The target is a carrier domain-containing protein from Dictyobacter, and the sequence shown may be just one domain of it.

Target sequence: MTHNSREQDIYPRVATIIRHQVDEDDEITLDTDLLTDLGIESLSFIEIGLAMEKAFGQQFPIADLKRCTTVGDLVQLVIKKVPEEEAASK

The binder is a nanobody, with CDR loops set on a framework.

Starting sequence: QVQLQESGGGLVQAGGSLRLSCAASGRDINLSAMAWFRQTPGKEREFVAAISASGDATLYADSVKGRLTISRGNAKNTVSLQMNVLKPDDTAVYYCAAEDRKGGRPHDYWGQGTQVTVSS

The site is mostly helical. It includes the target's hydrophobic Leu43, Ile46, Leu50 and Ile62, the charged Glu47, Glu53 and Lys54, and a stretch from His20 to Asp23. Numbering is sequential along each chain, not by an antibody scheme. All structures and binding effects here are computed, not measured. Each trial modifies the best design so far, called the parent, beginning with a nanobody that has no reliable modelled pose.

In the first trial, Leu59→Gln + Arg105→Tyr + Tyr109→Phe leaves predicted affinity about the same. These substitutions in CDR2 and CDR3 still yield no dependable pose, so there are no contacts to interpret. The starting design remains the parent.

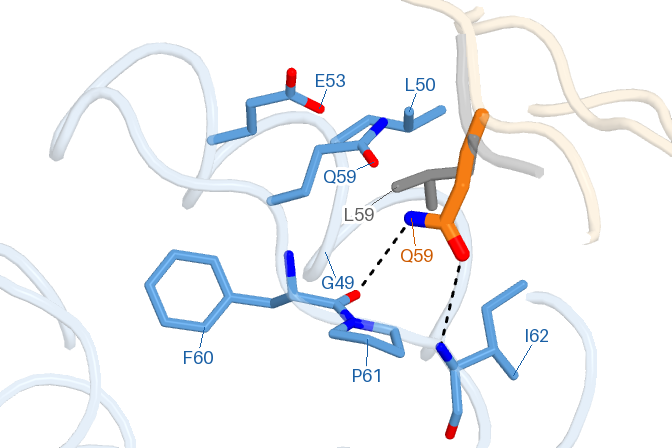
Leu59→Gln near target Leu50, Gln59 and Ile62, with the old side chain gray, the new one orange and target residues blue. In every panel, a dashed line is a polar contact in that particular model; some don't hold up in repeat predictions, and the text doesn't count them.

From what the model says, Ala33→Ile in CDR1 likely enhances binding. A definite pose appears, with the isoleucine against target Leu43, Ile46 and Glu47. The larger hydrocarbon side chain plausibly covers a hydrophobic patch that alanine cannot. This becomes the parent.

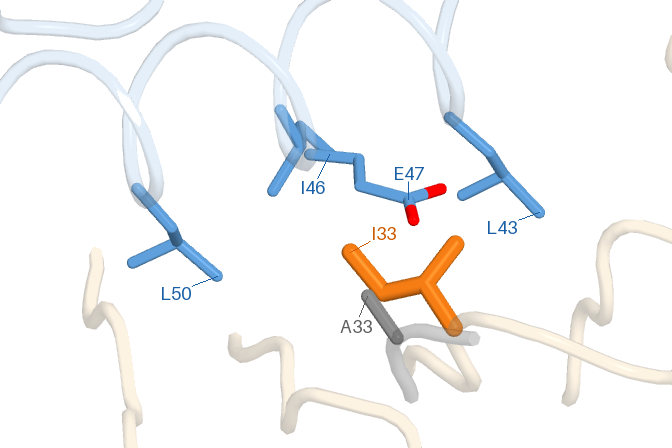
Ala33→Ile with target Leu43, Ile46, Glu47 and Leu50.

Next comes Ile33→Leu + Thr58→Tyr + Ala97→Asp, and the predicted outcome is a decline. The pose becomes uncertain. In the parent, Thr58 grazes target Leu50 and Ala97 rests on target Leu43. Aspartate could be costly against that leucine, but no substitution is isolated. The parent stays.

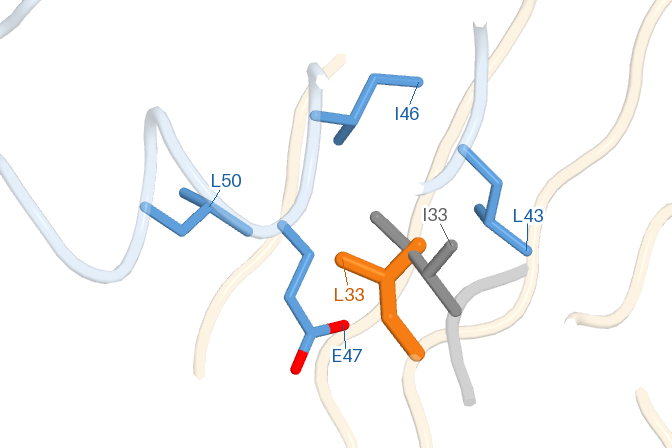
Ile33→Leu with target Leu43, Ile46, Glu47 and Leu50.

With Arg105→His applied in CDR3, binding is presumably maintained. Packing on target Leu38 gives way to a hydrogen bond with target Asp23, while binder Leu59 reaches target Leu50. The exchange seems roughly even, and the parent keeps arginine.

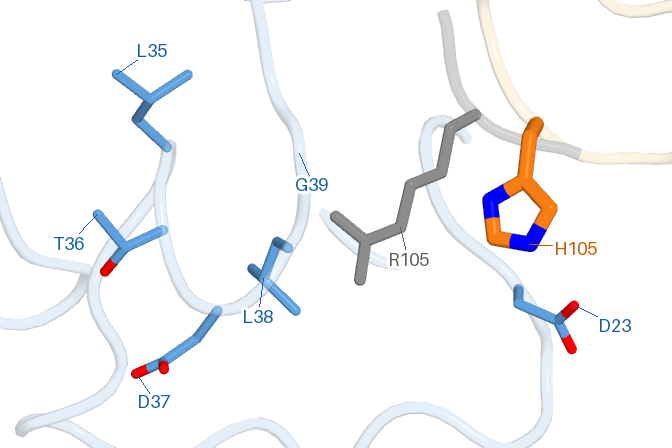
Arg105→His with target Asp23, Leu38 and Gly39.

Put simply, Arg101→Lys is expected to leave the binder sticking much as before. This CDR3 arginine hydrogen-bonds to the backbone of target Gln21 and lies against Gln21 and Val22. Lysine hydrogen-bonds to Gln21 and forms a salt bridge with target Glu47. Either long, positive side chain appears to serve, and arginine stays.

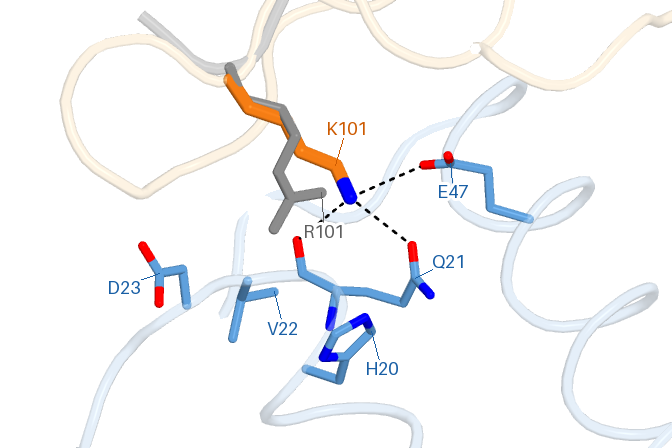
Arg101→Lys with target Gln21, Val22 and Glu47.

For Thr58→Leu + Arg101→Ile + Asp108→Arg, predicted binding deteriorates relative to the parent. No reliable pose remains. Isoleucine cannot supply Arg101's side-chain hydrogen bond, and the CDR3 aspartate had bonded to the backbone of target Leu43, despite lying near the like-charged target Glu41. Either change, or the one at 58, could contribute. None is kept.

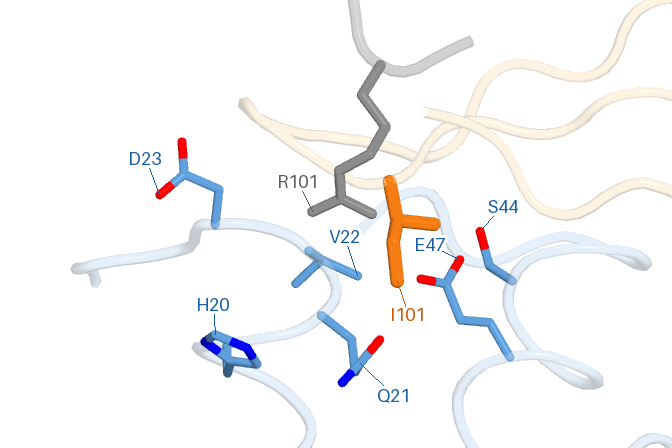
Arg101→Ile, laid onto the earlier design's pose, with target Gln21, Val22 and Glu47.

On its own, Ile33→Leu increases predicted affinity. Leucine keeps contact with target Ile46 and Glu47 but leaves Leu43, and framework Phe37 meets target Ser42. Binder Ser32 loses its hydrogen bond to target Glu47, and binder Glu99 loses some contact with target Ser44. The contacts do not clearly explain the gain, but the earlier triple's decline now seems to involve its substitutions at 58 or 97. Leu33 joins the parent.

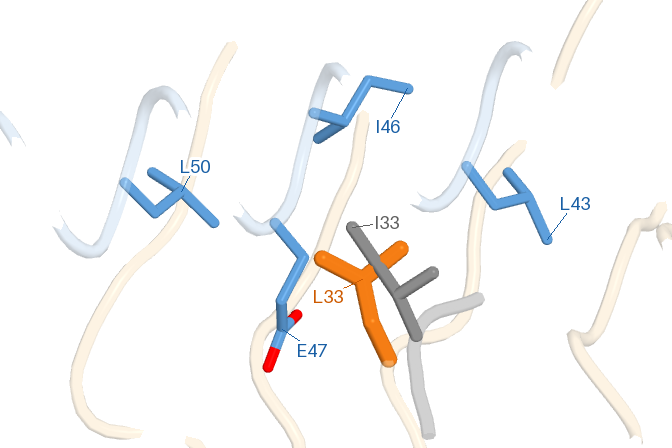
Ile33→Leu with target Leu43, Ile46, Glu47 and Leu50.

According to the model, Thr58→Ile + Leu59→Phe + Glu99→Tyr likely diminishes binding greatly. The pose can no longer be trusted. In the parent, Leu59 sits against target Ile62, while CDR3's Glu99 touches target Leu43 and hydrogen-bonds to Ser44. Aromatic rings may crowd these spots, though the effects cannot be separated. The parent stands.

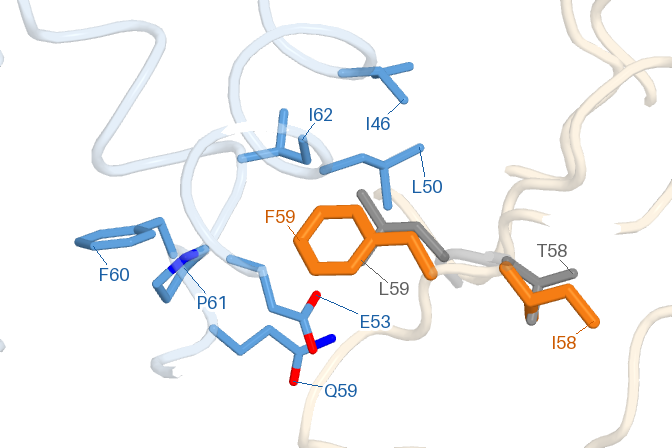
Leu59→Phe + Thr58→Ile with target Ile46, Leu50, Gln59 and Ile62.

The next substitution is Ala57→Tyr in CDR2, and the computed outcome is a decline. Tyrosine packs against target Leu50, which alanine only brushes, and binder Glu99 regains a bond to the backbone of target Ser44. However, binder Phe37 leaves target Ser42, and binder Asp108 loses its backbone hydrogen bond to target Glu41. Those losses may outweigh the local gain. The parent keeps alanine.

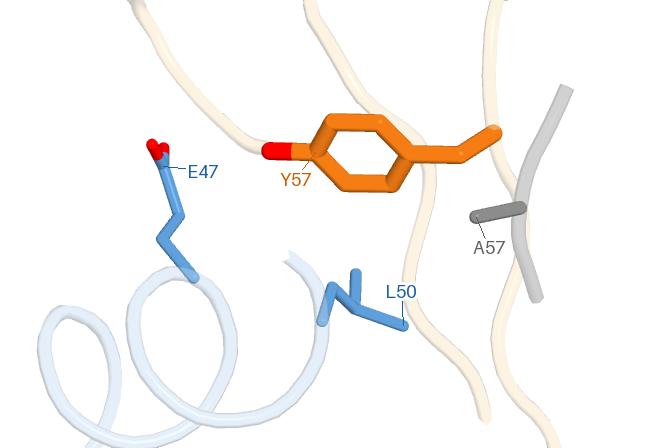
Ala57→Tyr with target Glu47 and Leu50.

With Asp108→Pro applied, binding is presumably reduced. Proline removes the like-charge pairing with target Glu41, but also the hydrogen bonds to target Glu41, Ser42 and Leu43, and it scarcely reaches Leu43. Binder Leu33 and Phe37 lose packing too. New links from binder Asp56 to target Lys54 and binder Lys65 to target Gln59 apparently cannot compensate, and the parent is unchanged.

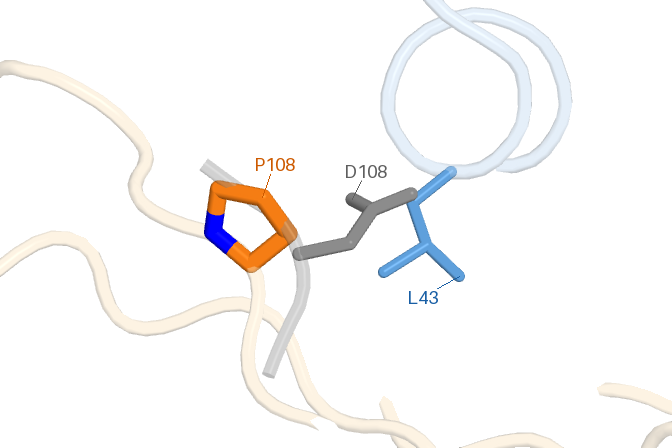
Asp108→Pro beside target Leu43, with the old binder laid onto the new pose.

Leu59→Ile + Arg101→Gly + Arg105→Leu is expected to make the binder stick far less tightly. No dependable pose emerges. Glycine has no side chain to replace Arg101's bonds to the backbone of target His20 and Gln21. That is a plausible cause, but Leu59's contact with target Ile62 and Arg105's faint touch near target Leu38 are altered too. All three are discarded.

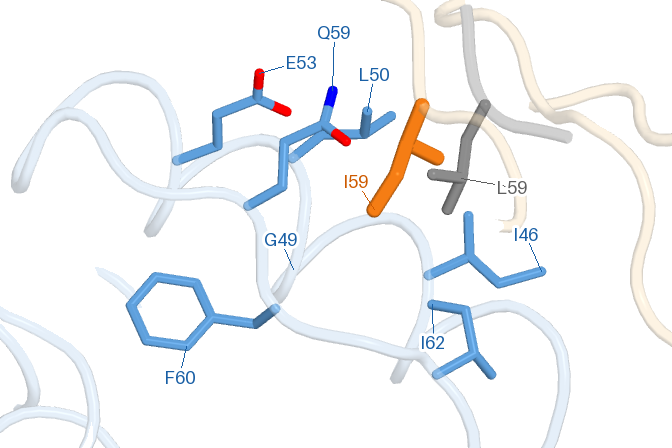
Leu59→Ile with target Ile46, Leu50 and Ile62.

For Leu33→Ser, modelled binding deteriorates. Serine hydrogen-bonds to target Glu47 but gives up the packing on Ile46. Polar contacts are gained and lost elsewhere, and binder Phe37 again leaves target Ser42. Together with the alanine and isoleucine results, this suggests that hydrophobic bulk matters more here than hydrogen bonding. Leucine stays.

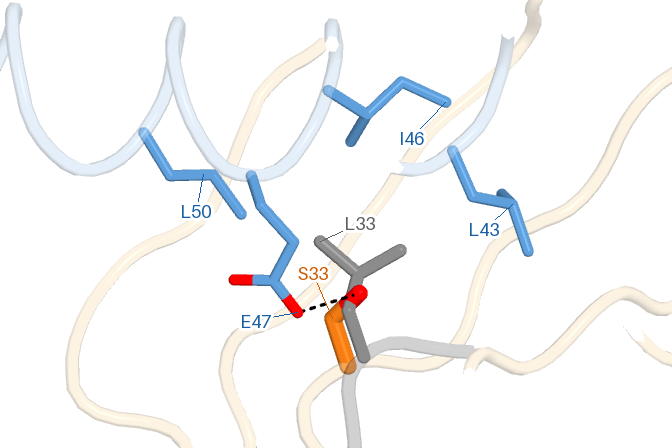
Leu33→Ser with target Leu43, Ile46 and Glu47.

Within CDR3, Glu99→Arg + Lys102→Arg + Pro106→Leu barely alters predicted affinity. The pose shifts. Arg99 forms a salt bridge with target Glu47, residue 106 moves from target Val22 to Gln21 and Asp23, and neither side chain at 102 holds a lasting contact. Binder Leu33 leaves target Ile46 and binder Asp108 loses hydrogen bonds, perhaps offsetting these and other gains. The parent is retained.

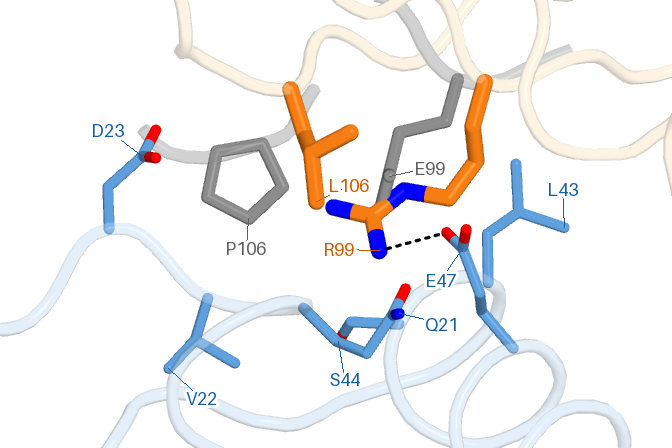
Glu99→Arg + Pro106→Leu with target Gln21, Asp23 and Glu47, the old binder laid onto the new pose.

The model says that Ala57→Tyr + Glu99→Asn + Asp108→Pro likely enhances binding greatly. Tyr57 now spans target Leu50, Glu53 and Lys54. Asn99 keeps the contact with target Leu43 and hydrogen-bonds to Glu47 in place of Ser44, while Pro108 only skims Leu43. Binder Ser32, Thr58 and Arg101 gain contacts with target Glu47, Gln59 and His20, respectively.

Removing two negative charges near an acidic surface may let the nanobody settle differently. Tyr57 and Pro108 each fare worse alone, and Asn99 is never tried alone, so the credit belongs to the combination. It becomes the parent.

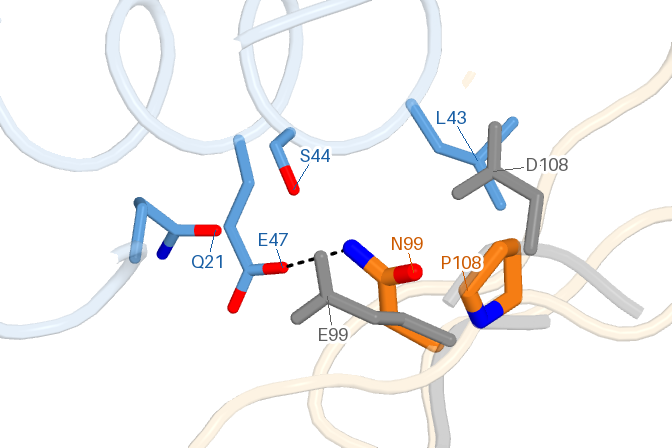
Glu99→Asn + Asp108→Pro with target Leu43, Ser44 and Glu47, the old binder laid onto the new pose.

Asn99→Arg follows, and the predicted outcome is a decline. Arginine replaces the hydrogen bond to target Glu47 with a salt bridge and adds contact with Ser44, but binder Arg101 and Pro106 lose their packing on target His20 and Gln21. In this parent, the longer side chain may disturb the rest of CDR3. Asparagine stays.

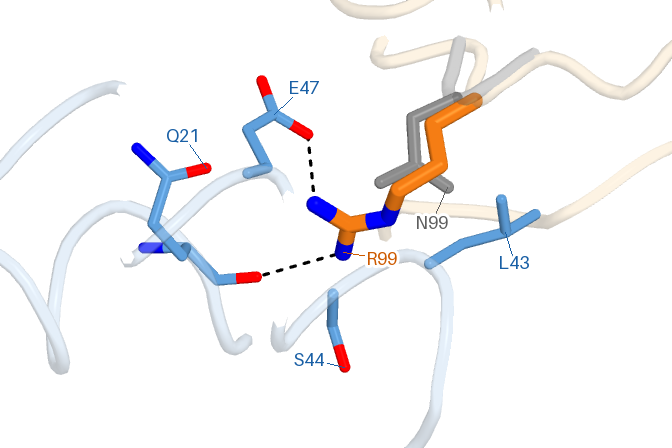
Asn99→Arg with target Leu43, Ser44 and Glu47.

With Pro106→Phe applied, binding is presumably reduced. The ring keeps proline's contact with target Gln21 and adds Glu47. Yet binder Tyr57 leaves target Leu50, Leu59 leaves target Ile62, and Arg101 loses its bond to target His20, suggesting that the extra bulk displaces the binder. Proline stays.

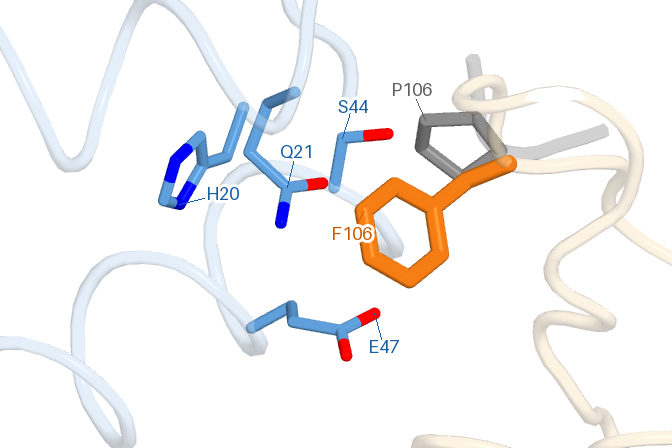
Pro106→Phe with target His20, Gln21 and Glu47.

The best design overall carries Ala33→Leu + Ala57→Tyr + Glu99→Asn + Asp108→Pro. It is predicted to bind far better than the start, with a confidently modelled interface.

Final sequence: QVQLQESGGGLVQAGGSLRLSCAASGRDINLSLMAWFRQTPGKEREFVAAISASGDYTLYADSVKGRLTISRGNAKNTVSLQMNVLKPDDTAVYYCAANDRKGGRPHPYWGQGTQVTVSS

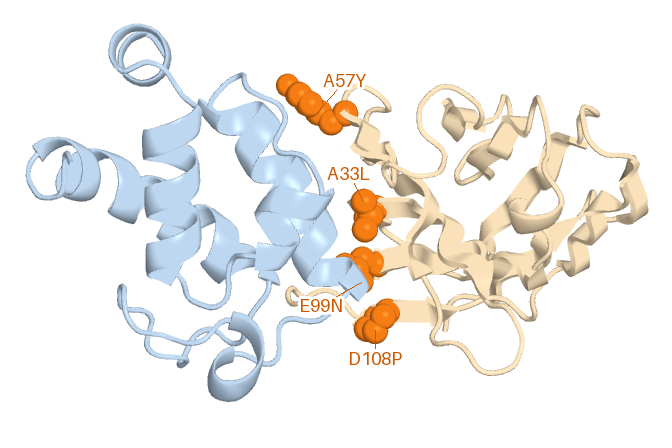
The whole final complex, with the target pale blue, the binder pale orange and side chains that differ from the start as orange spheres.

For this target, the predictions favor hydrophobic cover over its Leu43, Ile46 and Ile62. A leucine at binder position 33 is central, supported by Leu59, Ala97 and framework Phe37, Phe47 and Trp110. Target Glu47 is met by small, neutral hydrogen-bonding partners, Ser32 and Asn99, while a long, positive side chain at binder position 101 suits the target's His20 and Gln21. Tyrosine at 57, covering target Leu50, is favored in combination with Asn99 and Pro108.

The predictions argue against a small side chain at 33 and, in the final setting, against arginine at 99 or phenylalanine at 106. Replacing Thr58 or Arg101 with a nonpolar residue, or putting an acid at 97, also looks risky, though these are seen only in groups. Above all, they favor judging a new contact by what happens to the rest of the interface.